The starting design is a nanobody modelled against chemosensory protein CSP2 from Olethreutinae, and it lies across the target's helices using both its loops and its framework.

Target sequence: MRLLILLSLGLFAGTMAGDIEDMFKVDPEPLLKDQDKWKVLFECLMDRAPCGEYQIVRDTLPKVLASKCEQCTPEQKEKLDNVVKAYLDKYPKDYAEIMNKYFPKPE

Starting nanobody: QLQLVESGGGLVQAGGSLRLSCTASGSHFAWGWFRQGPGKEREFVASIFDFLDIAYYVDSVKGRFTISRDNAKNTLYLQMNSLKSEDTAVYYCAALRYVGGKLYAHWGKGTRVTVSS

The two are predicted to dock like this:
Amino acid sequence: MRLLILLSLGLFAGTMAGDIEDMFKVDPEPLLKDQDKWKVLFECLMDRAPCGEYQIVRDTLPKVLASKCEQCTPEQKEKLDNVVKAYLDKYPKDYAEIMNKYFPKPE
Amino acid sequence: QLQLVESGGGLVQAGGSLRLSCTASGSHFAWGWFRQGPGKEREFVASIFDFLDIAYYVDSVKGRFTISRDNAKNTLYLQMNSLKSEDTAVYYCAALRYVGGKLYAHWGKGTRVTVSS
């Protein structure tokens, strides 16, 4: 009974650690070097286009940031830090747009 | 429940300095400063994430403004140096929470900064 409940609760269906691992399989290098690939992710984060291959990023990144990467390995946390720094340096205007979207002014 | 209270605004001469503070009464994972100048839309100024050592600034304030935090006091700071007349605005602290699978933005009431020539 308890084993069946654990299986039905989805031990195989995307734990936070599994979602984090899947997000980190997305290669950051093409996004840094190819503006067209970055635009796909950017428009997805802005909720203006389908996410395609970046759906795992759209679904997982808010959870990682909100949990302060508590379930990240030390290597994953270092990689996230380095990747975020690189994107901020490369695409600063897009970052400002993202911030304006996710901090909407009060009505 | 998250409340944000800004302080430190005022009247200052061009070239002068001010330090803004924002004290939070709850948990969040990201926060930053926005400003709204006369007749302008609110614009992003600077942000910091609680677990990353990354501060980001819009180009117009880089080298003049420094964002920092004191986690023991749950307080965010904006040190503003070499102030210019175009920095005149109401400055708002804002923070993000993630609740029930959704992101929520919380805003302070703002603190007015006036830079006179």

Numbering runs sequentially along each chain, with no antibody scheme. Binder F29, F51 and Y98 cover the target patch from P62 to C69, where binder D50 forms a salt bridge with target K68. Binder L52, I54 and Y56 follow the helical surface from target D81 to Y95, while binder F34, A94, L96, A105 and W107 surround target F103. All structures and binding effects described here are computed, and none has been measured. Each step is compared with the template, the best design up to that point.

Step 1, Y98F, ranks lower than the template. Binder Y98 rests against target P62, K63 and A66, and the swap removes only its hydroxyl. The variant has no reliable modelled placement, and the hydroxyl had no identified hydrogen bond, so the contacts leave the loss unexplained.

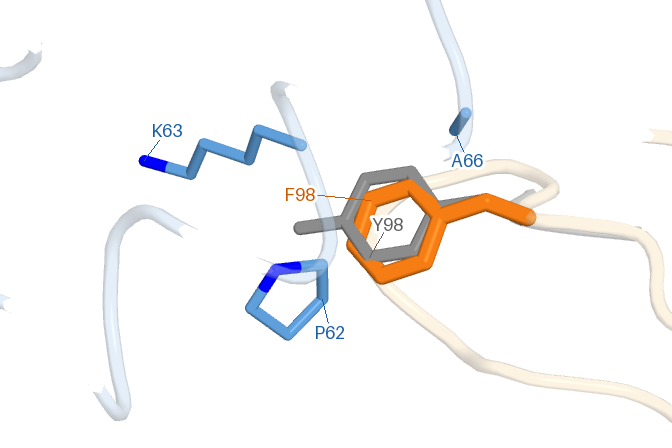
Y98F beside target P62, K63 and A66, with the old side chain in gray, the new one in orange and target residues in blue. Dashes in these pictures mark polar contacts in a single prediction; the text goes by what most predictions agree on, which may be fewer bonds.

Step 2, L96V/Y98I, is predicted to be very harmful. Binder L96 originally meets target F103, and Y98 covers the patch around target P62. Smaller, beta-branched side chains may reach both surfaces poorly, but the docking is uncertain and the two effects cannot be separated.

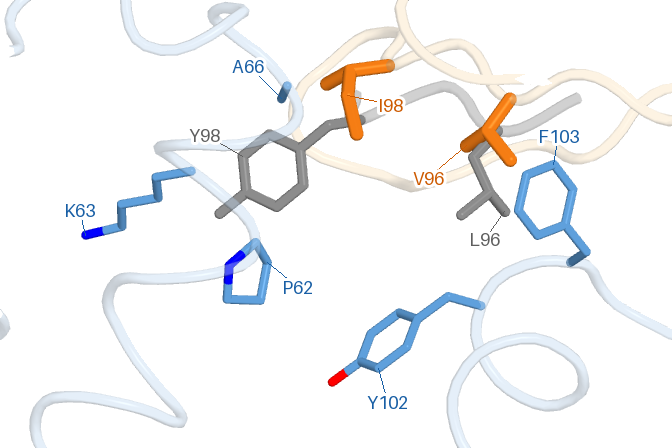
L96V/Y98I near target P62, K63, A66, Y102 and F103.

Step 3 tries Y98L, which is predicted to be harmless. Leucine keeps the contacts with target K63 and A66 and gives up P62. Elsewhere, binder L52 reaches target L80 and binder F44 gains a backbone hydrogen bond to target N100, perhaps compensating. With no net gain, the template stays.

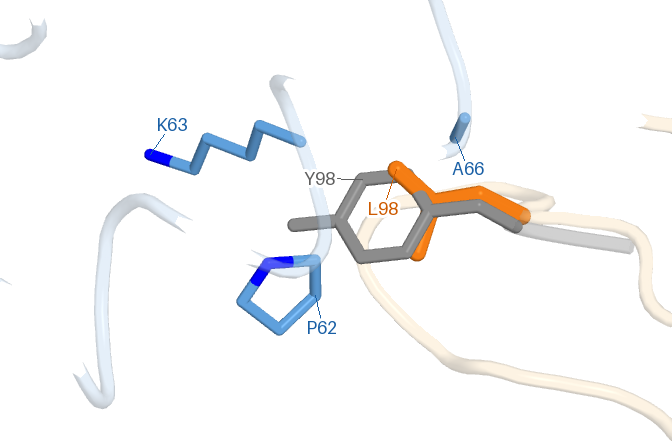
Y98L with target P62, K63 and A66.

In step 4, F29Y/L103N ranks about level with the template. Binder Y29 keeps the old ring's contacts with target L65 and A66 and adds K68. Binder N103 touches target Y102 as the leucine did, and binder L96 now joins it there. The added contacts bring no advantage, and neither swap is kept.

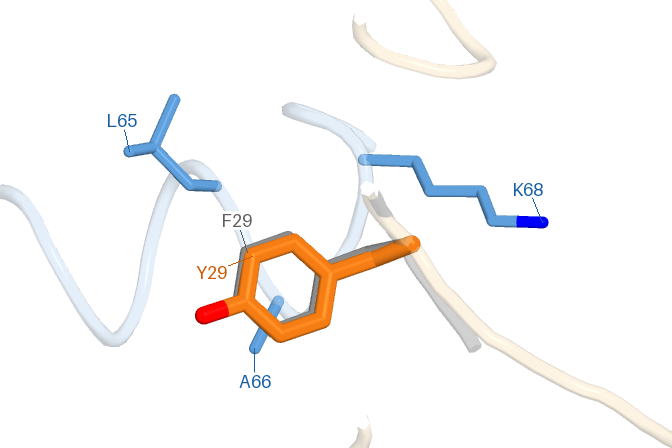
F29Y with target L65, A66 and K68.

Step 5 brings in F29M/A105M and ranks far lower. The binder loses a ring against target L65 and A66, and puts a long chain where alanine sat against target F103 and P104. Lost packing or crowding could be responsible, though no dependable complex emerges to tell which.

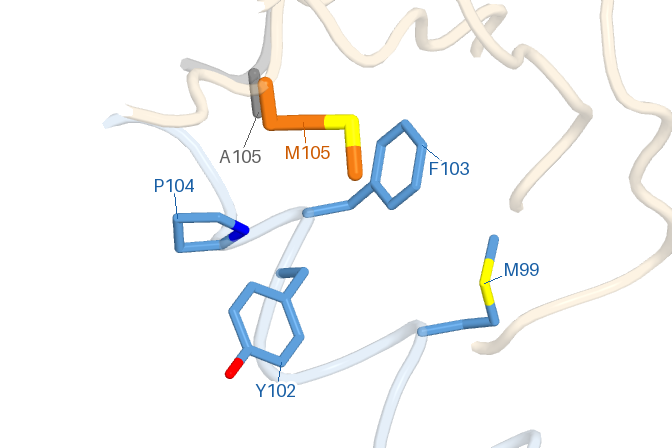
A105M, laid onto the earlier design's pose, near target M99, Y102, F103 and P104.

L96Y, in step 6, is predicted to be harmful. A ring with a polar tip replaces the leucine against target F103. Burying a hydroxyl without a partner is costly, which may apply here, but the tyrosine's position is unresolved.

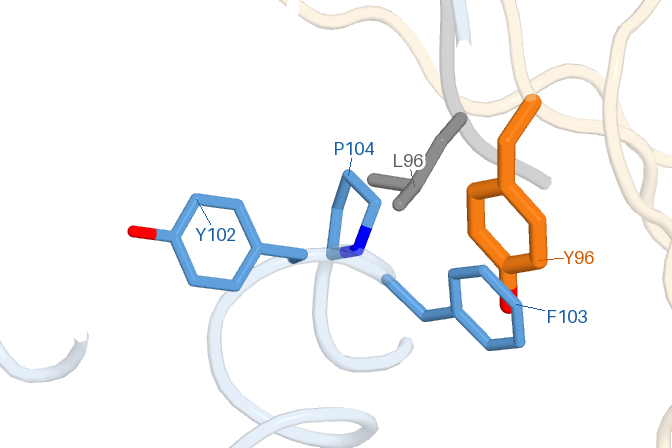
L96Y beside target Y102, F103 and P104.

Step 7, A95F, leaves the ranking essentially unchanged. Alanine and phenylalanine both only graze target F103, suggesting that the extra bulk adds little to the interface. Binder R42 picks up target P106 while binder F44 loses target Y95, and the template keeps its alanine.

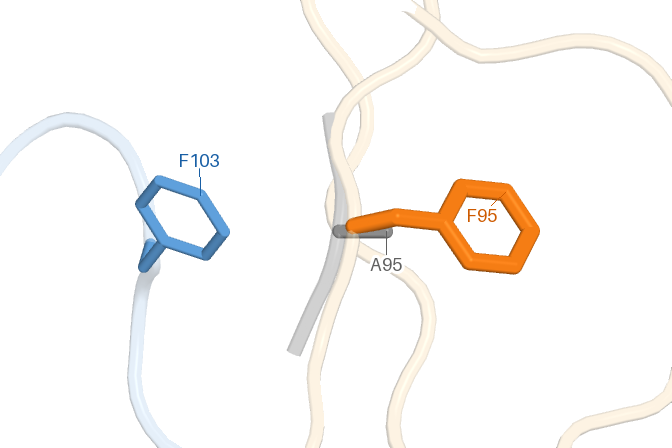
A95F near target F103.

With L96I in step 8, the design ranks lower. Isoleucine is as large and hydrophobic as leucine but branches nearer the backbone, so shape may matter against target F103. That remains an inference, because this variant cannot be placed with confidence.

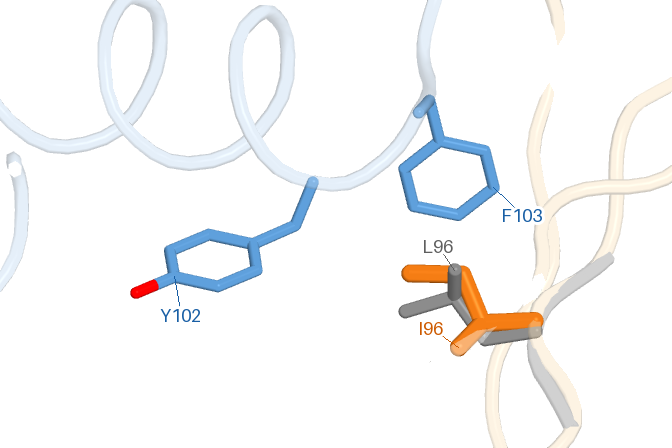
L96I beside target Y102 and F103.

Step 9, Y56W, is predicted to be harmless. Tryptophan covers the same target L88, P92 and Y95, but loses the tyrosine's hydrogen bond to the P92 backbone. That bond seems dispensable when a larger ring preserves the packing. The swap is not carried forward.

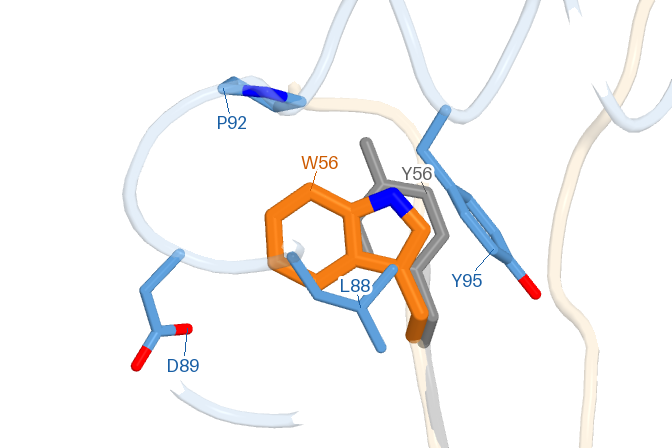
Y56W among target L88, D89, P92 and Y95.

Step 10 combines F29Y/Y98L and ranks lower. Each swap has appeared in a variant that held level, yet together they give no trustworthy pose. Both original rings touch target A66, so changing two neighbours on one patch may be harder to absorb than changing one.

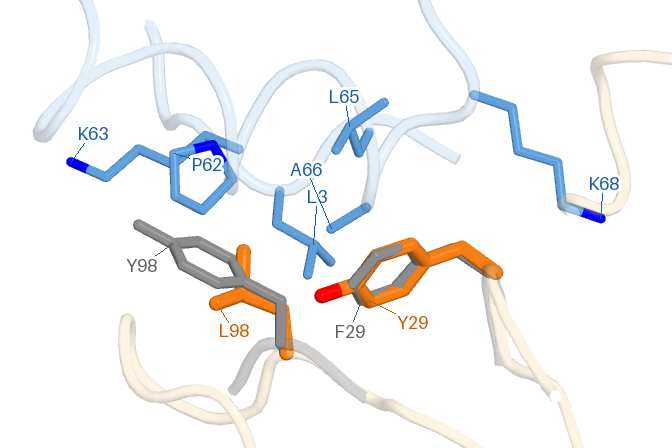
F29Y/Y98L with target P62, K63, L65, A66 and K68.

A95L/Y98W, step 11, is predicted to be harmful. Binder A95 hardly reaches the target, whereas Y98 lies on target P62, K63 and A66. Tryptophan may fit that patch badly, but the new contacts are uncertain and the leucine could also contribute.

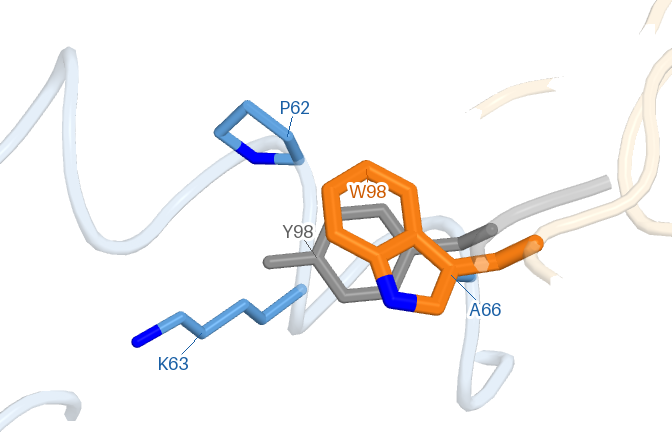
Y98W beside target P62, K63 and A66.

In step 12, F29Y/D50V ranks below the template. Valine cannot keep the salt bridge to target K68, and tyrosine adds a hydroxyl to the ring beside target L65 and A66. Without a settled model of the complex, either change could account for the drop.

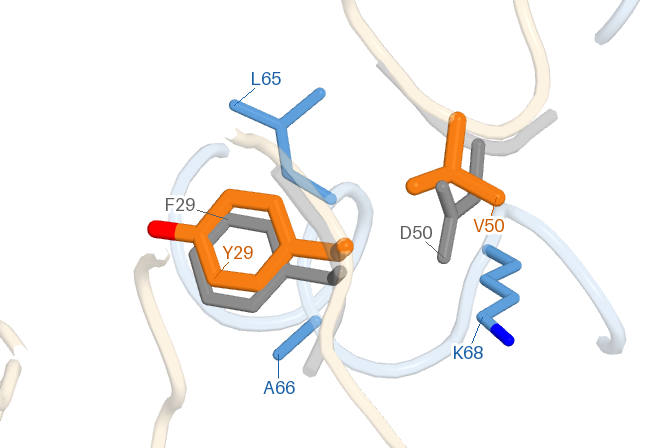
F29Y/D50V near target L65, A66 and K68.

Step 13, F29Y/D50T, also ranks lower. Threonine offers target K68 a polar group but no charge, and the placement is again unreliable. Since this pair and the previous one share F29Y, they do not establish that the salt bridge is needed.

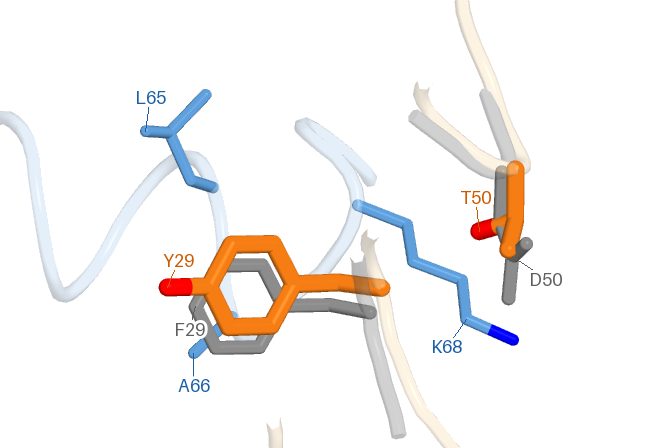
F29Y/D50T near target L65, A66 and K68.

Step 14, L96F/Y98F, is predicted to be helpful and becomes the template. Binder F96 keeps target F103 and extends to M99, both good partners for a nonpolar ring. Binder F98 holds target P62 and trades K63 and A66 for the hydrophobic L65.

The surroundings adjust too. Binder G101 and F44 gain backbone hydrogen bonds to target R58 and N100, respectively. Target F103 gains binder L103 but loses binder F34 and A94, and binder F29 leaves target A66. Because Y98F alone ranked lower, L96F appears to make the difference, although it has not been tested alongside Y98.

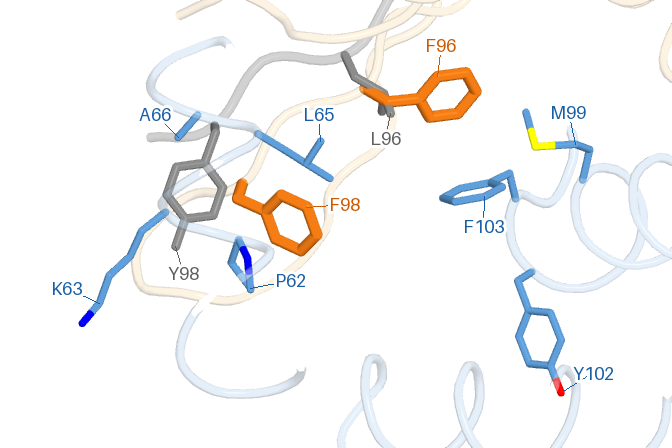
L96F/Y98F with target P62, K63, L65, A66, M99, Y102 and F103.

Step 15 adds A30L, which ranks far higher and is carried forward. Alanine had no consistent contact with the target, and leucine only brushes target Y95 and M99. Binder D50 stops packing against target K68 but keeps the salt bridge. Such light contacts do not explain so large a gain; leucine may fill space or steady its own loop.

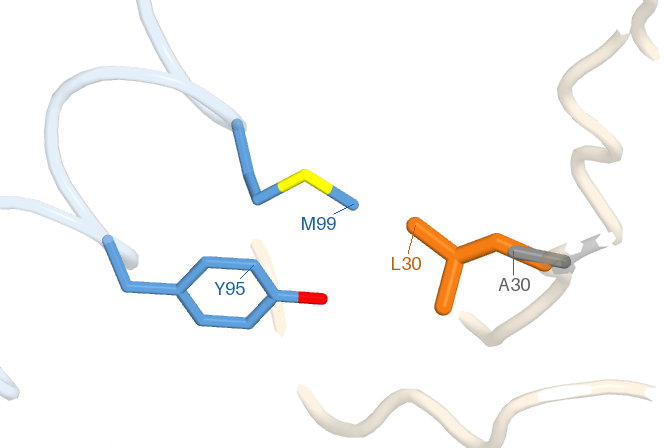
A30L near target Y95 and M99.

F29Y on its own, in step 16, is predicted to be harmful. Either ring contacts target L65, but binder L52 loses target L80 and binder L103 loses target M46. The hydroxyl gains no evident partner and may shift how this template sits.

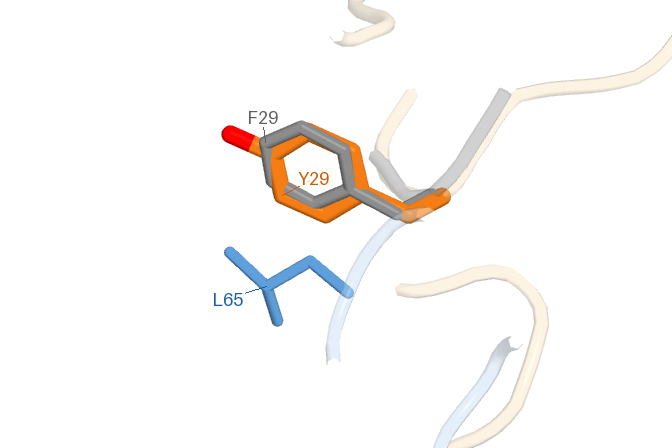
F29Y beside target L65.

In step 17, F98L ranks far lower. Leucine still touches target P62 and L65, but binder G101 loses its backbone hydrogen bond to target R58, and a new salt bridge from binder E41 to target K105 does not rescue the design. Leucine was tolerated here in the starting design, so the ring may matter specifically for supporting the loop's present arrangement.

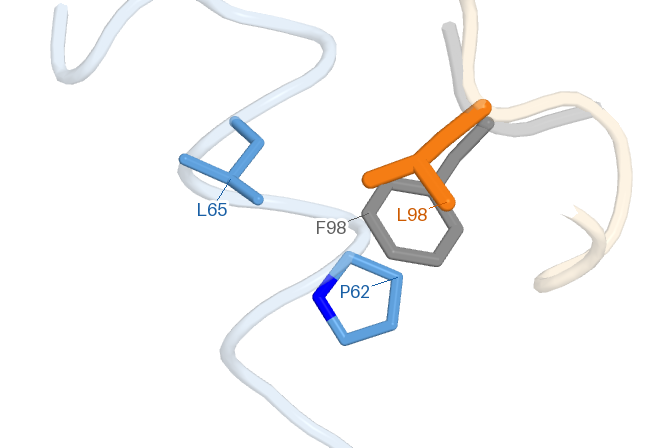
F98L beside target P62 and L65.

Step 18, the reversion F96L, is predicted to be harmful. Leucine keeps target F103 but exchanges M99 for Y102. Binder F29, L30 and F34 gain contacts, while binder F51, L52 and F98 lose target L80, K77 and L65, respectively. This supports the idea that a ring spanning target M99 and F103 helps seat the wider interface.

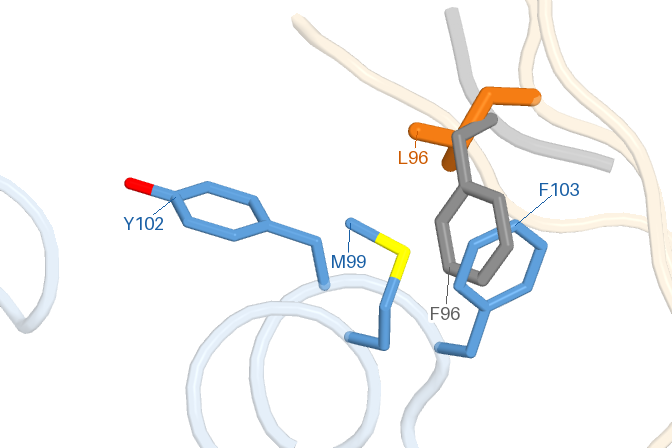
F96L with target M99, Y102 and F103.

Step 19, D50V, ranks about the same as the template and is not adopted. Valine replaces the salt bridge with packing against target K68, and binder S27 gains a hydrogen bond to that lysine. The charge therefore looks replaceable in this setting.

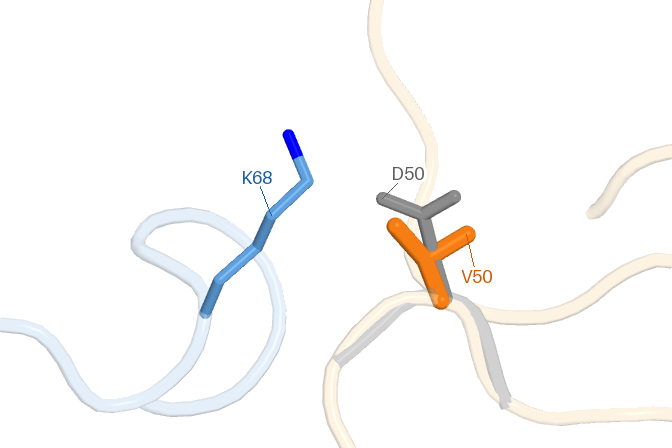
D50V beside target K68.

The best design overall is the template from step 15, carrying A30L/L96F/Y98F. It ranks far higher than the start, and its interface is predicted with confidence.

Final nanobody: QLQLVESGGGLVQAGGSLRLSCTASGSHFLWGWFRQGPGKEREFVASIFDFLDIAYYVDSVKGRFTISRDNAKNTLYLQMNSLKSEDTAVYYCAAFRFVGGKLYAHWGKGTRVTVSS

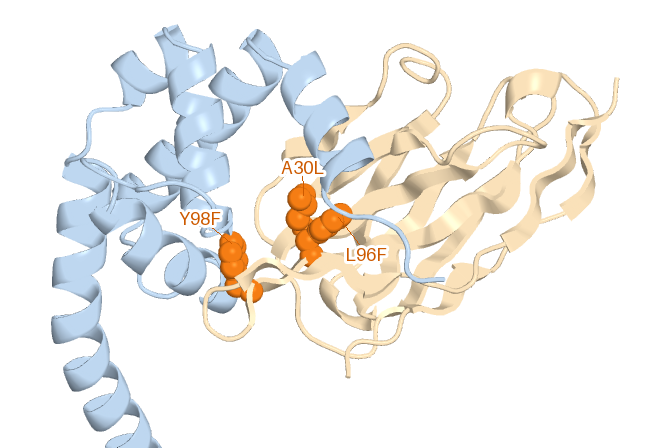
The whole final complex, with the target in pale blue, the binder in pale orange and the side chains changed by A30L/L96F/Y98F as orange spheres.

For this target, the predictions favor a broad hydrophobic face with phenylalanine at binder positions 96 and 98, one spanning target M99 and F103 and the other on target P62 and L65. Treat them as a pair, since F98 is unfavorable in the starting design without F96. Leucine at binder position 30 gives the largest predicted gain despite its slight contact, and phenylalanine is preferred at binder position 29, against target L65.

Binder F44, F51, L52, I54 and W107 supply much of the remaining modelled packing, though no swap tests them. There is more freedom at binder position 56, where tyrosine or tryptophan covers target L88, P92 and Y95, and at binder position 50, where aspartate or valine suits target K68 in the best design. Extra bulk at binder position 95 brings no predicted benefit.

The predictions argue against isoleucine or tyrosine at binder position 96 and, in the best design, against leucine at 96 or 98 or tyrosine at 29. They also favor rechecking a tolerated swap whenever its neighbours change, since the same side chain can be harmless in one template and costly in the next.